Mutating a minibinder against a PemK/MazF family toxin

The target is a type II toxin-antitoxin system PemK/MazF family toxin from a Chloroflexota bacterium.

Target sequence: MGDTFKRQRRSDVATIGSEGGGYPRRGEIWSVDLPNQPGDPHTPRPALIVSTDVRNRLAGDVVVVPLSTRLHRLPTHVFIPAGVGGIPLDSMAKCEQITTLDKQFLTDGPMGERVRDGLLAEIVYAVRRAIGEIIPLSDVPVRTRTSRRRTNP

Starting binder sequence: MNLTPRERPFLQMILNYFSDEEEEININKLTKEEIIAKLYKAREKSKGEPKPHAMAEYFLRKVKQ

The two are predicted to dock like this:
Amino acid sequence: MGDTFKRQRRSDVATIGSEGGGYPRRGEIWSVDLPNQPGDPHTPRPALIVSTDVRNRLAGDVVVVPLSTRLHRLPTHVFIPAGVGGIPLDSMAKCEQITTLDKQFLTDGPMGERVRDGLLAEIVYAVRRAIGEIIPLSDVPVRTRTSRRRTNP
Amino acid sequence: MNLTPRERPFLQMILNYFSDEEEEININKLTKEEIIAKLYKAREKSKGEPKPHAMAEYFLRKVKQ
């Protein structure tokens, strides 16, 4: 009875990849160990799962976008309010830092429920900008068009 | 410091939330004293935001142990 109420994510993280039902899902925010910055010691940080659930279930790795609570406005950053996906503080998804990540580096999670499709669309849009696509305003999601982020930096 | 591995990302989150620095803070590059100084600043700046304030106070106690 003790920890049965963390039924959502107890030991499932360690067995993800080969087990049914217990895999990270697109739109979930997890604590991850990201070794990707040269010269920096590793530190756990939140990251959004953006890979398709077919990959999330069947592959040994996922694709993630790391989050930061530094609220720098850049064209490749997407604002994520506190509470969304279970994060405790307002954050920016740093889409220019999108990366593959071996599932063993998903250290804890999910922090909450998957984020909504509208936010995922904003993430996809910001990834397209981060990889060099110049995106006409007519292709911008409606939610993004009503924010001041389009006026940039 | 007296932090569990699961707590470290949350300490990093609260420090970055109130940081004036250009770069992302990495707590593994800081001394205990530097972390404490930043937590005092976070507690001061978080007045009026109950959840960030509670986080700053929690970590200030944990790190000073």
């Amino acid at each position: 009875m003790g920890d049965t109420f963390k039924r959502q994510r107890r030991s499932d993280v360690a067995t993800i990849g080969s087990e049914g039902g217990g895999y990270p899902r697109r739109g979930e925010i997890w604590s991850v160990d990201l070794p990707n910055q040269p010269g920096d010691p590793h530190t756990p940080r939140p990251a959004l799962i953006v890979s398709t659930d077919v990959r999330n279930r069947l592959a040994g790795d996922v694709v993630v976008v790391p989050l930061s609570t530094r609220l720098h406005r850049l064209p490749t950053h997407v604002f994520i309010p506190a509470g969304v996906g279970g994060i405790p503080l307002d954050s920016m998804a740093k889409c220019e830092q999108i990366t593959t990540l071996d599932k063993q580096f998903l250290t804890d999670g999910p922090m909450g429920e998957r984020v909504r499709d509208g936010l995922l669309a904003e993430i996809v849009y910001a990834v397209r900008r981060a990889i060099g696509e110049i995106i006409p305003l007519s292709d911008v999601p409606v939610r993004t068009r009503t924010s001041r982020r389009r006026t940039n930096p | 410091m007296n932090l569990t591995p699961r707590e470290r990302p949350f300490l990093q989150m609260i420090l970055n939330y109130f940081s004036d620095e250009e770069e992302e803070i990495n707590i593994n590059k800081l001394t205990k004293e530097e972390i404490i100084a930043k937590l005092y600043k976070a507690r001061e700046k978080s007045k009026g935001e109950p959840k960030p304030h509670a986080m700053a106070e929690y970590f200030l106690r944990k790190v000073k142990q």

All structures here, and all gains, losses and ties, are computed rather than measured.

What does K51->L + P52->F do to the starting design? In the binder's third helix, K51 rests against target P88 and P52 against target L89.

Result: The pair is predicted to be very harmful, and the model cannot place the binder reliably. The new hydrophobic side chains may fit this target loop poorly, but neither can be blamed alone.

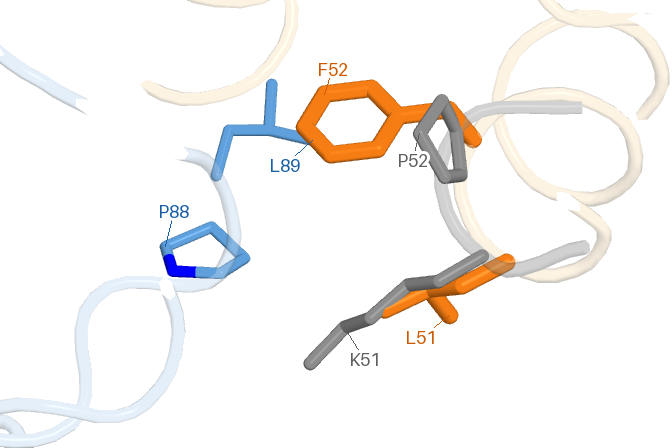
K51->L + P52->F overlaid on the earlier pose, with old side chains in gray, new ones in orange and target P88 and L89 in blue. Each close-up shows one of several predicted models, with close polar atoms joined by dashes; the discussion ignores those that don't recur across predictions.

How does N26->Y fare? Binder N26, in a loop, hydrogen-bonds to the backbone of target P41 and lies against target T43.

Result: The design ranks about the same, so the starting sequence stays. Tyrosine gives up those contacts and only grazes target R45, suggesting that they are dispensable in this setting.

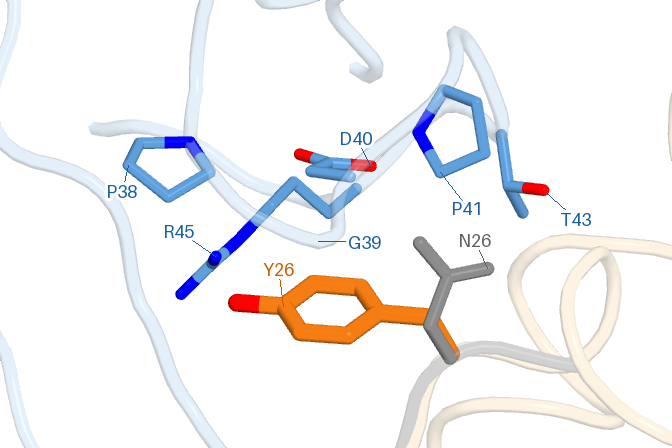
N26->Y beside target P41, T43 and R45.

What follows from P5->D + R6->Q in the binder's first helix? P5 has no lasting target contact, while R6 lies against target D108 and forms a salt bridge with it, close to the like charge of target K6.

Result: Predicted affinity is much lower. D5 makes no stable contact, and Q6 hardly reaches target D108. The looser contact may matter, as may replacing a rigid proline with an acid, but the effects cannot be separated.

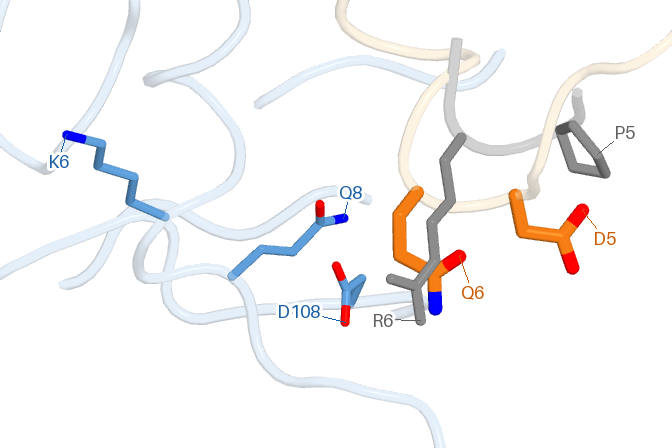
P5->D + R6->Q with target K6, Q8 and D108.

What happens with M13->V? From the binder's first helix, M13 nestles among target P46, T69 and P88, with a backbone hydrogen bond to T69.

Result: By the model, this design is far less likely to bind, and it has no dependable pose. Valine is hydrophobic but short and branched near the backbone, so it probably cannot fill the space that methionine reaches.

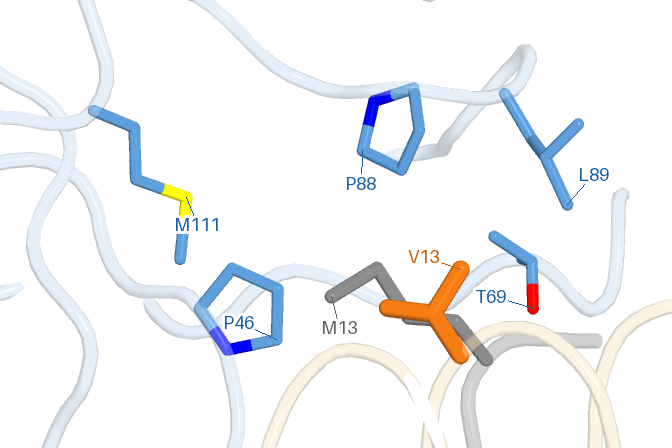
M13->V among target P46, T69, P88 and L89.

How does Q12->N + E49->M compare with the start? Binder Q12, in the first helix, hydrogen-bonds to target T43, while binder E49 sits in a loop without a regular target partner.

Result: It ranks better and becomes the best design so far, carrying both mutations forward. N12 touches target P44 and hydrogen-bonds to its backbone, while M49 stays off the interface. Binder P9 also gains contact with target S31, and binder E24 a salt bridge to target R45. The shorter amide may seat the helix more snugly, although a contribution from M49 cannot be excluded.

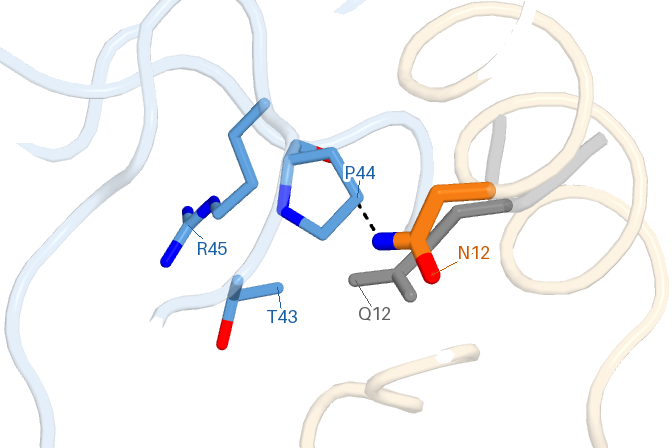
Q12->N next to target T43, P44 and R45.

What is the effect of adding E23->D + M55->F? Binder loop residue E23 just brushes target R70, and M55, in the third helix, covers target P88 and L89.

Result: The mutations are predicted to diminish binding sharply, and no reliable complex emerges. A rigid ring may crowd a surface that flexible methionine can follow, though the shortened acid could also contribute.

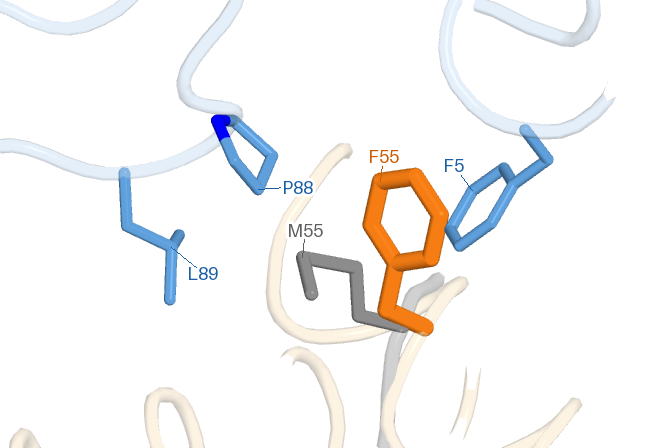
M55->F overlaid on the earlier pose, with target F5, P88 and L89.

What does P52->A do on its own? This binder proline sets its ring against target L89.

Result: The design ranks far worse. Alanine scarcely meets target L89, and elsewhere binder K29 loses its packing against target D40. Proline probably supplies a close nonpolar fit and may also help shape the third helix.

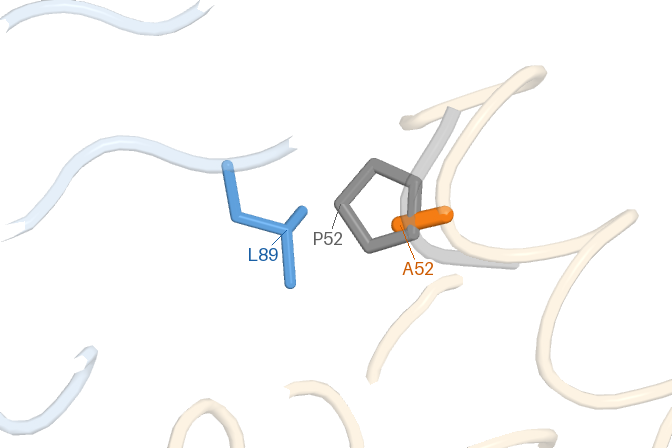
P52->A facing target L89.

How does the binder respond to N26->D? In the best design so far, N26 hydrogen-bonds to the backbone of target P41 and to target T43, which it also leans against.

Result: The mutation is predicted to be harmless, but brings no clear gain and is not kept. D26 touches target H42 and T43 and hydrogen-bonds to the side chain and backbone of T43. Binder N12 and Y17 pick up target T43 and L71, respectively, while the recently gained contacts with target S31 and R45 disappear. These changes may roughly cancel.

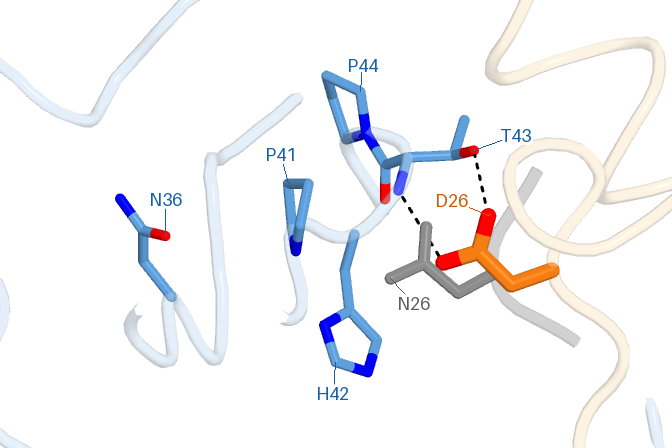
N26->D alongside target P41, H42 and T43.

What comes of M13->E + E23->F? Binder M13 now contacts target P46, T69, P88 and L89, whereas binder E23 only skims target R70.

Result: Predicted affinity is far lower, with no trustworthy placement of the binder. Burying a carboxylate among largely nonpolar residues is a likely cost, although the added phenylalanine may share responsibility.

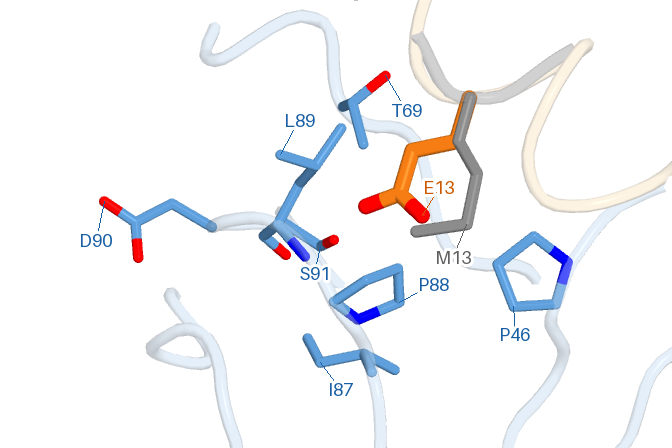
M13->E overlaid on the earlier pose, amid target P46, T69, P88 and L89.

Where does N26->M rank? It replaces the binder amide that hydrogen-bonds to target P41 and T43 with a longer, nonpolar side chain.

Result: It ranks far worse than the best design so far. M26 lies against target N36 and T43 without hydrogen bonds, and binder I27 loses touch with target P44. Since tyrosine also gives up hydrogen bonding here at no clear cost, the contacts do not fully explain the drop.

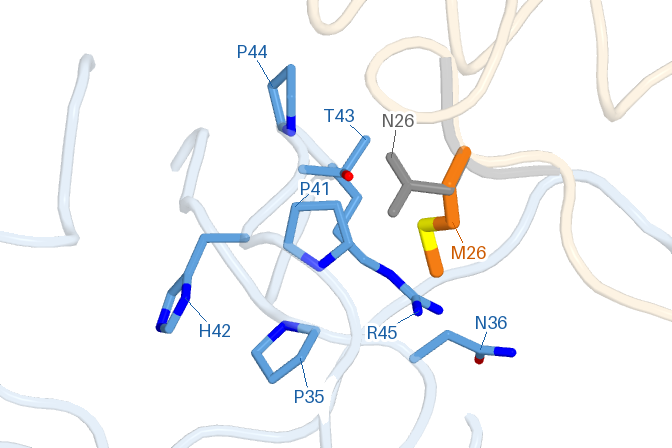
N26->M near target N36, P41, T43 and P44.

What does P9->R bring? In the binder's first helix, P9 sits against target S31, P44 and R45.

Result: The model makes this design much less likely to bind. R9 keeps those neighbors, hydrogen-bonds to target S31 and reaches target P46 and M111. However, binder E24 loses its salt bridge to target R45, and binder I27 leaves target P44. A long, positive side chain beside target R45 may disturb more than it adds.

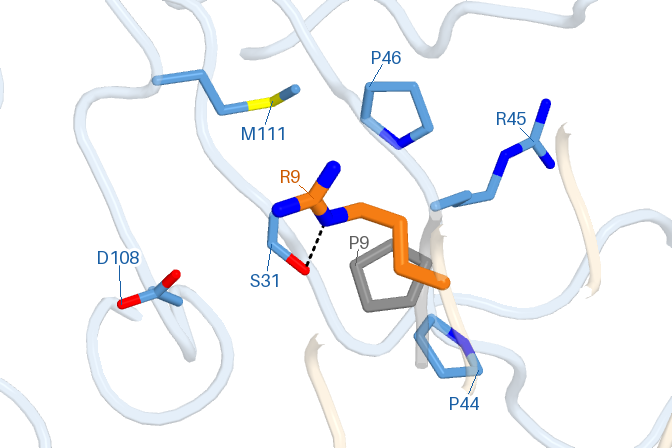
P9->R with target S31, P44, R45, P46 and M111.

How does K29->Y turn out? Binder loop residue K29 touches target D40 and P41 and forms a salt bridge with D40.

Result: This mutation is predicted to be strongly harmful. Y29 retains only the contact with target P41, although binder K51 regains target P88. Losing the charge pairing with target D40 is a plausible cause, since tyrosine cannot replace it.

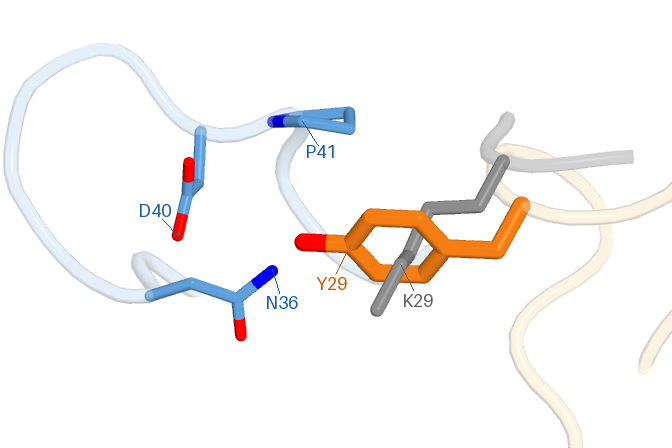
K29->Y beside target N36, D40 and P41.

What happens with P9->T? The binder proline resting on target S31, P44 and R45 gives way to a small side chain bearing a hydroxyl.

Result: Threonine is predicted to boost binding and joins the best design so far. T9 keeps proline's neighbors, adds target P46 and hydrogen-bonds to target S31. Binder R6 gains target M111, binder E24 moves its salt bridge from target R45 to K94, and binder N28 loses target P41. Arginine also bonds to target S31, so the advantage probably lies in doing so with a compact, uncharged residue.

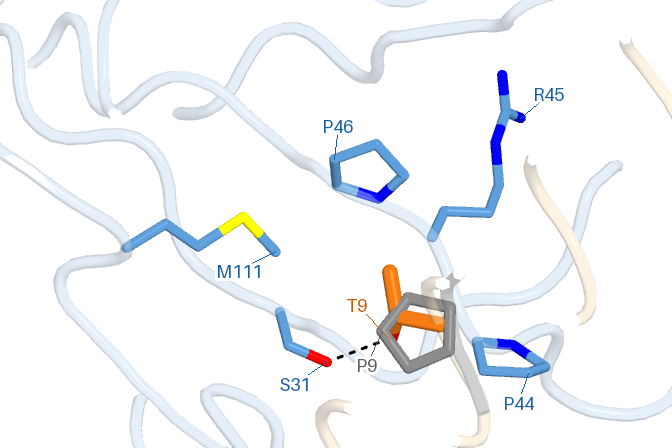
P9->T among target S31, P44, R45 and P46.

Where does M13->K + E21->K leave the design? Binder M13 sits among target P46, T69, P88 and L89, with a backbone hydrogen bond to T69, and binder loop residue E21 makes a backbone hydrogen bond to target R70.

Result: The pair is predicted to diminish binding greatly, and the model finds no convincing arrangement of the complex. Like glutamate, lysine probably brings a charge into a site that prefers a nonpolar side chain at position 13. Reversing the charge at binder position 21, close to the positive target R70, could also contribute.

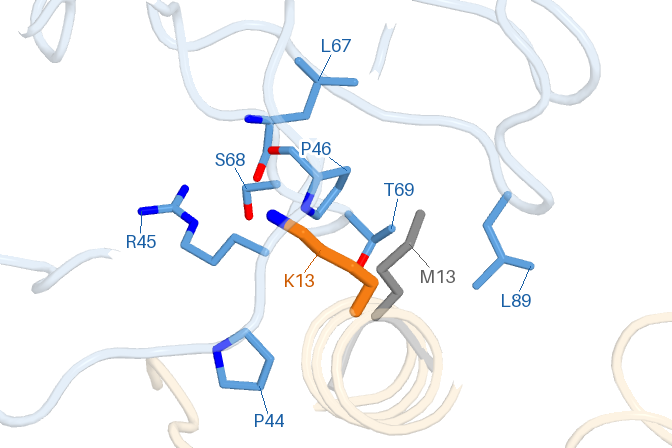
M13->K overlaid on the earlier pose, with target R45, P46, T69 and L89.

What is the effect of R6->Y + E22->D? Binder R6 now touches target D108 and M111, with a salt bridge to D108 and a hydrogen bond to the backbone of target P110. Binder loop residue E22 makes a backbone hydrogen bond to target R70.

Result: Predicted affinity is about unchanged, and neither mutation is kept. Y6 lies against target F5, D108 and M111, and D22 preserves the backbone bond. Binder E24 returns from target K94 to R45, and binder N28 regains target P41. Aromatic packing may offset the loss of arginine's polar bonds, though the paired mutation leaves this uncertain.

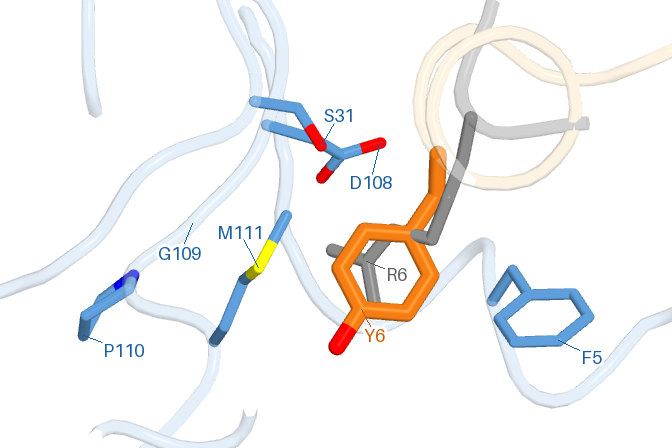
R6->Y near target F5, D108, P110 and M111.

How does M13->F fare? Binder M13 still fits among target P46, T69, P88 and L89, with its backbone hydrogen bond to T69.

Result: The design ranks worse and is set aside. F13 keeps all those contacts and adds target L67, S68 and S91, so lost contacts do not explain the decline. The ring may be too bulky or stiff for a site that suits methionine.

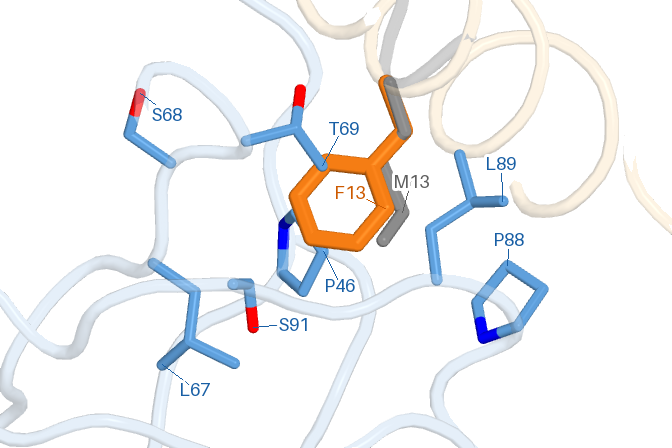
M13->F surrounded by target P46, L67, S68, T69, P88, L89 and S91.

The best design overall carries P9->T + Q12->N + E49->M. It ranks far better than the start, and its interface is predicted with confidence.

Final binder sequence: MNLTPRERTFLNMILNYFSDEEEEININKLTKEEIIAKLYKAREKSKGMPKPHAMAEYFLRKVKQ

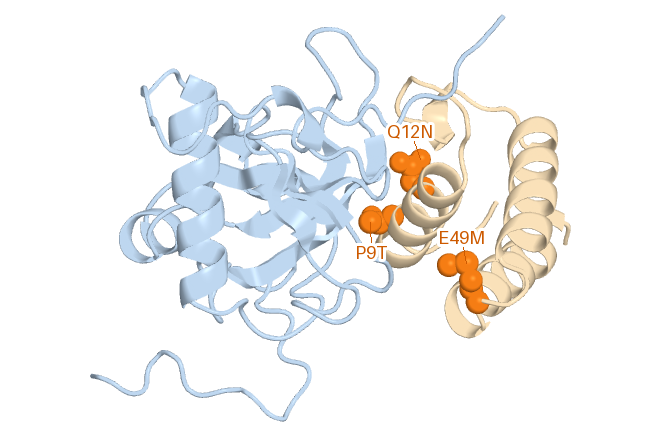
The final complex, with the target in pale blue, the binder in pale orange and the side chains from P9->T + Q12->N + E49->M as orange spheres.

For this target, the predictions favor a first helix with a flexible, hydrophobic methionine at binder position 13, set among target P46, T69, P88 and L89. They favor compact threonine at position 9, bonded to target S31, and probably asparagine at 12, bonded to the backbone of target P44, though it is tested only alongside M49. Binder F10, I14, Y17, K51, P52 and M55 complete the cover over target P88 and L89. Position 6 appears to suit arginine or tyrosine, both of which reach target D108 and M111.

In the binder's loop, the modelled interface uses hydrogen bonds to target R70, S68 and P41 through T43. Position 26 accepts asparagine, aspartate or, in the starting design, tyrosine. Lysine is favored over tyrosine at 29, although its salt bridge is absent from the final model. The predictions argue against valine or phenylalanine at 13, arginine at 9, methionine at 26 and alanine at 52. On the weaker evidence of paired mutations, they also disfavor a charge at 13, glutamine at 6 and phenylalanine at 52 or 55.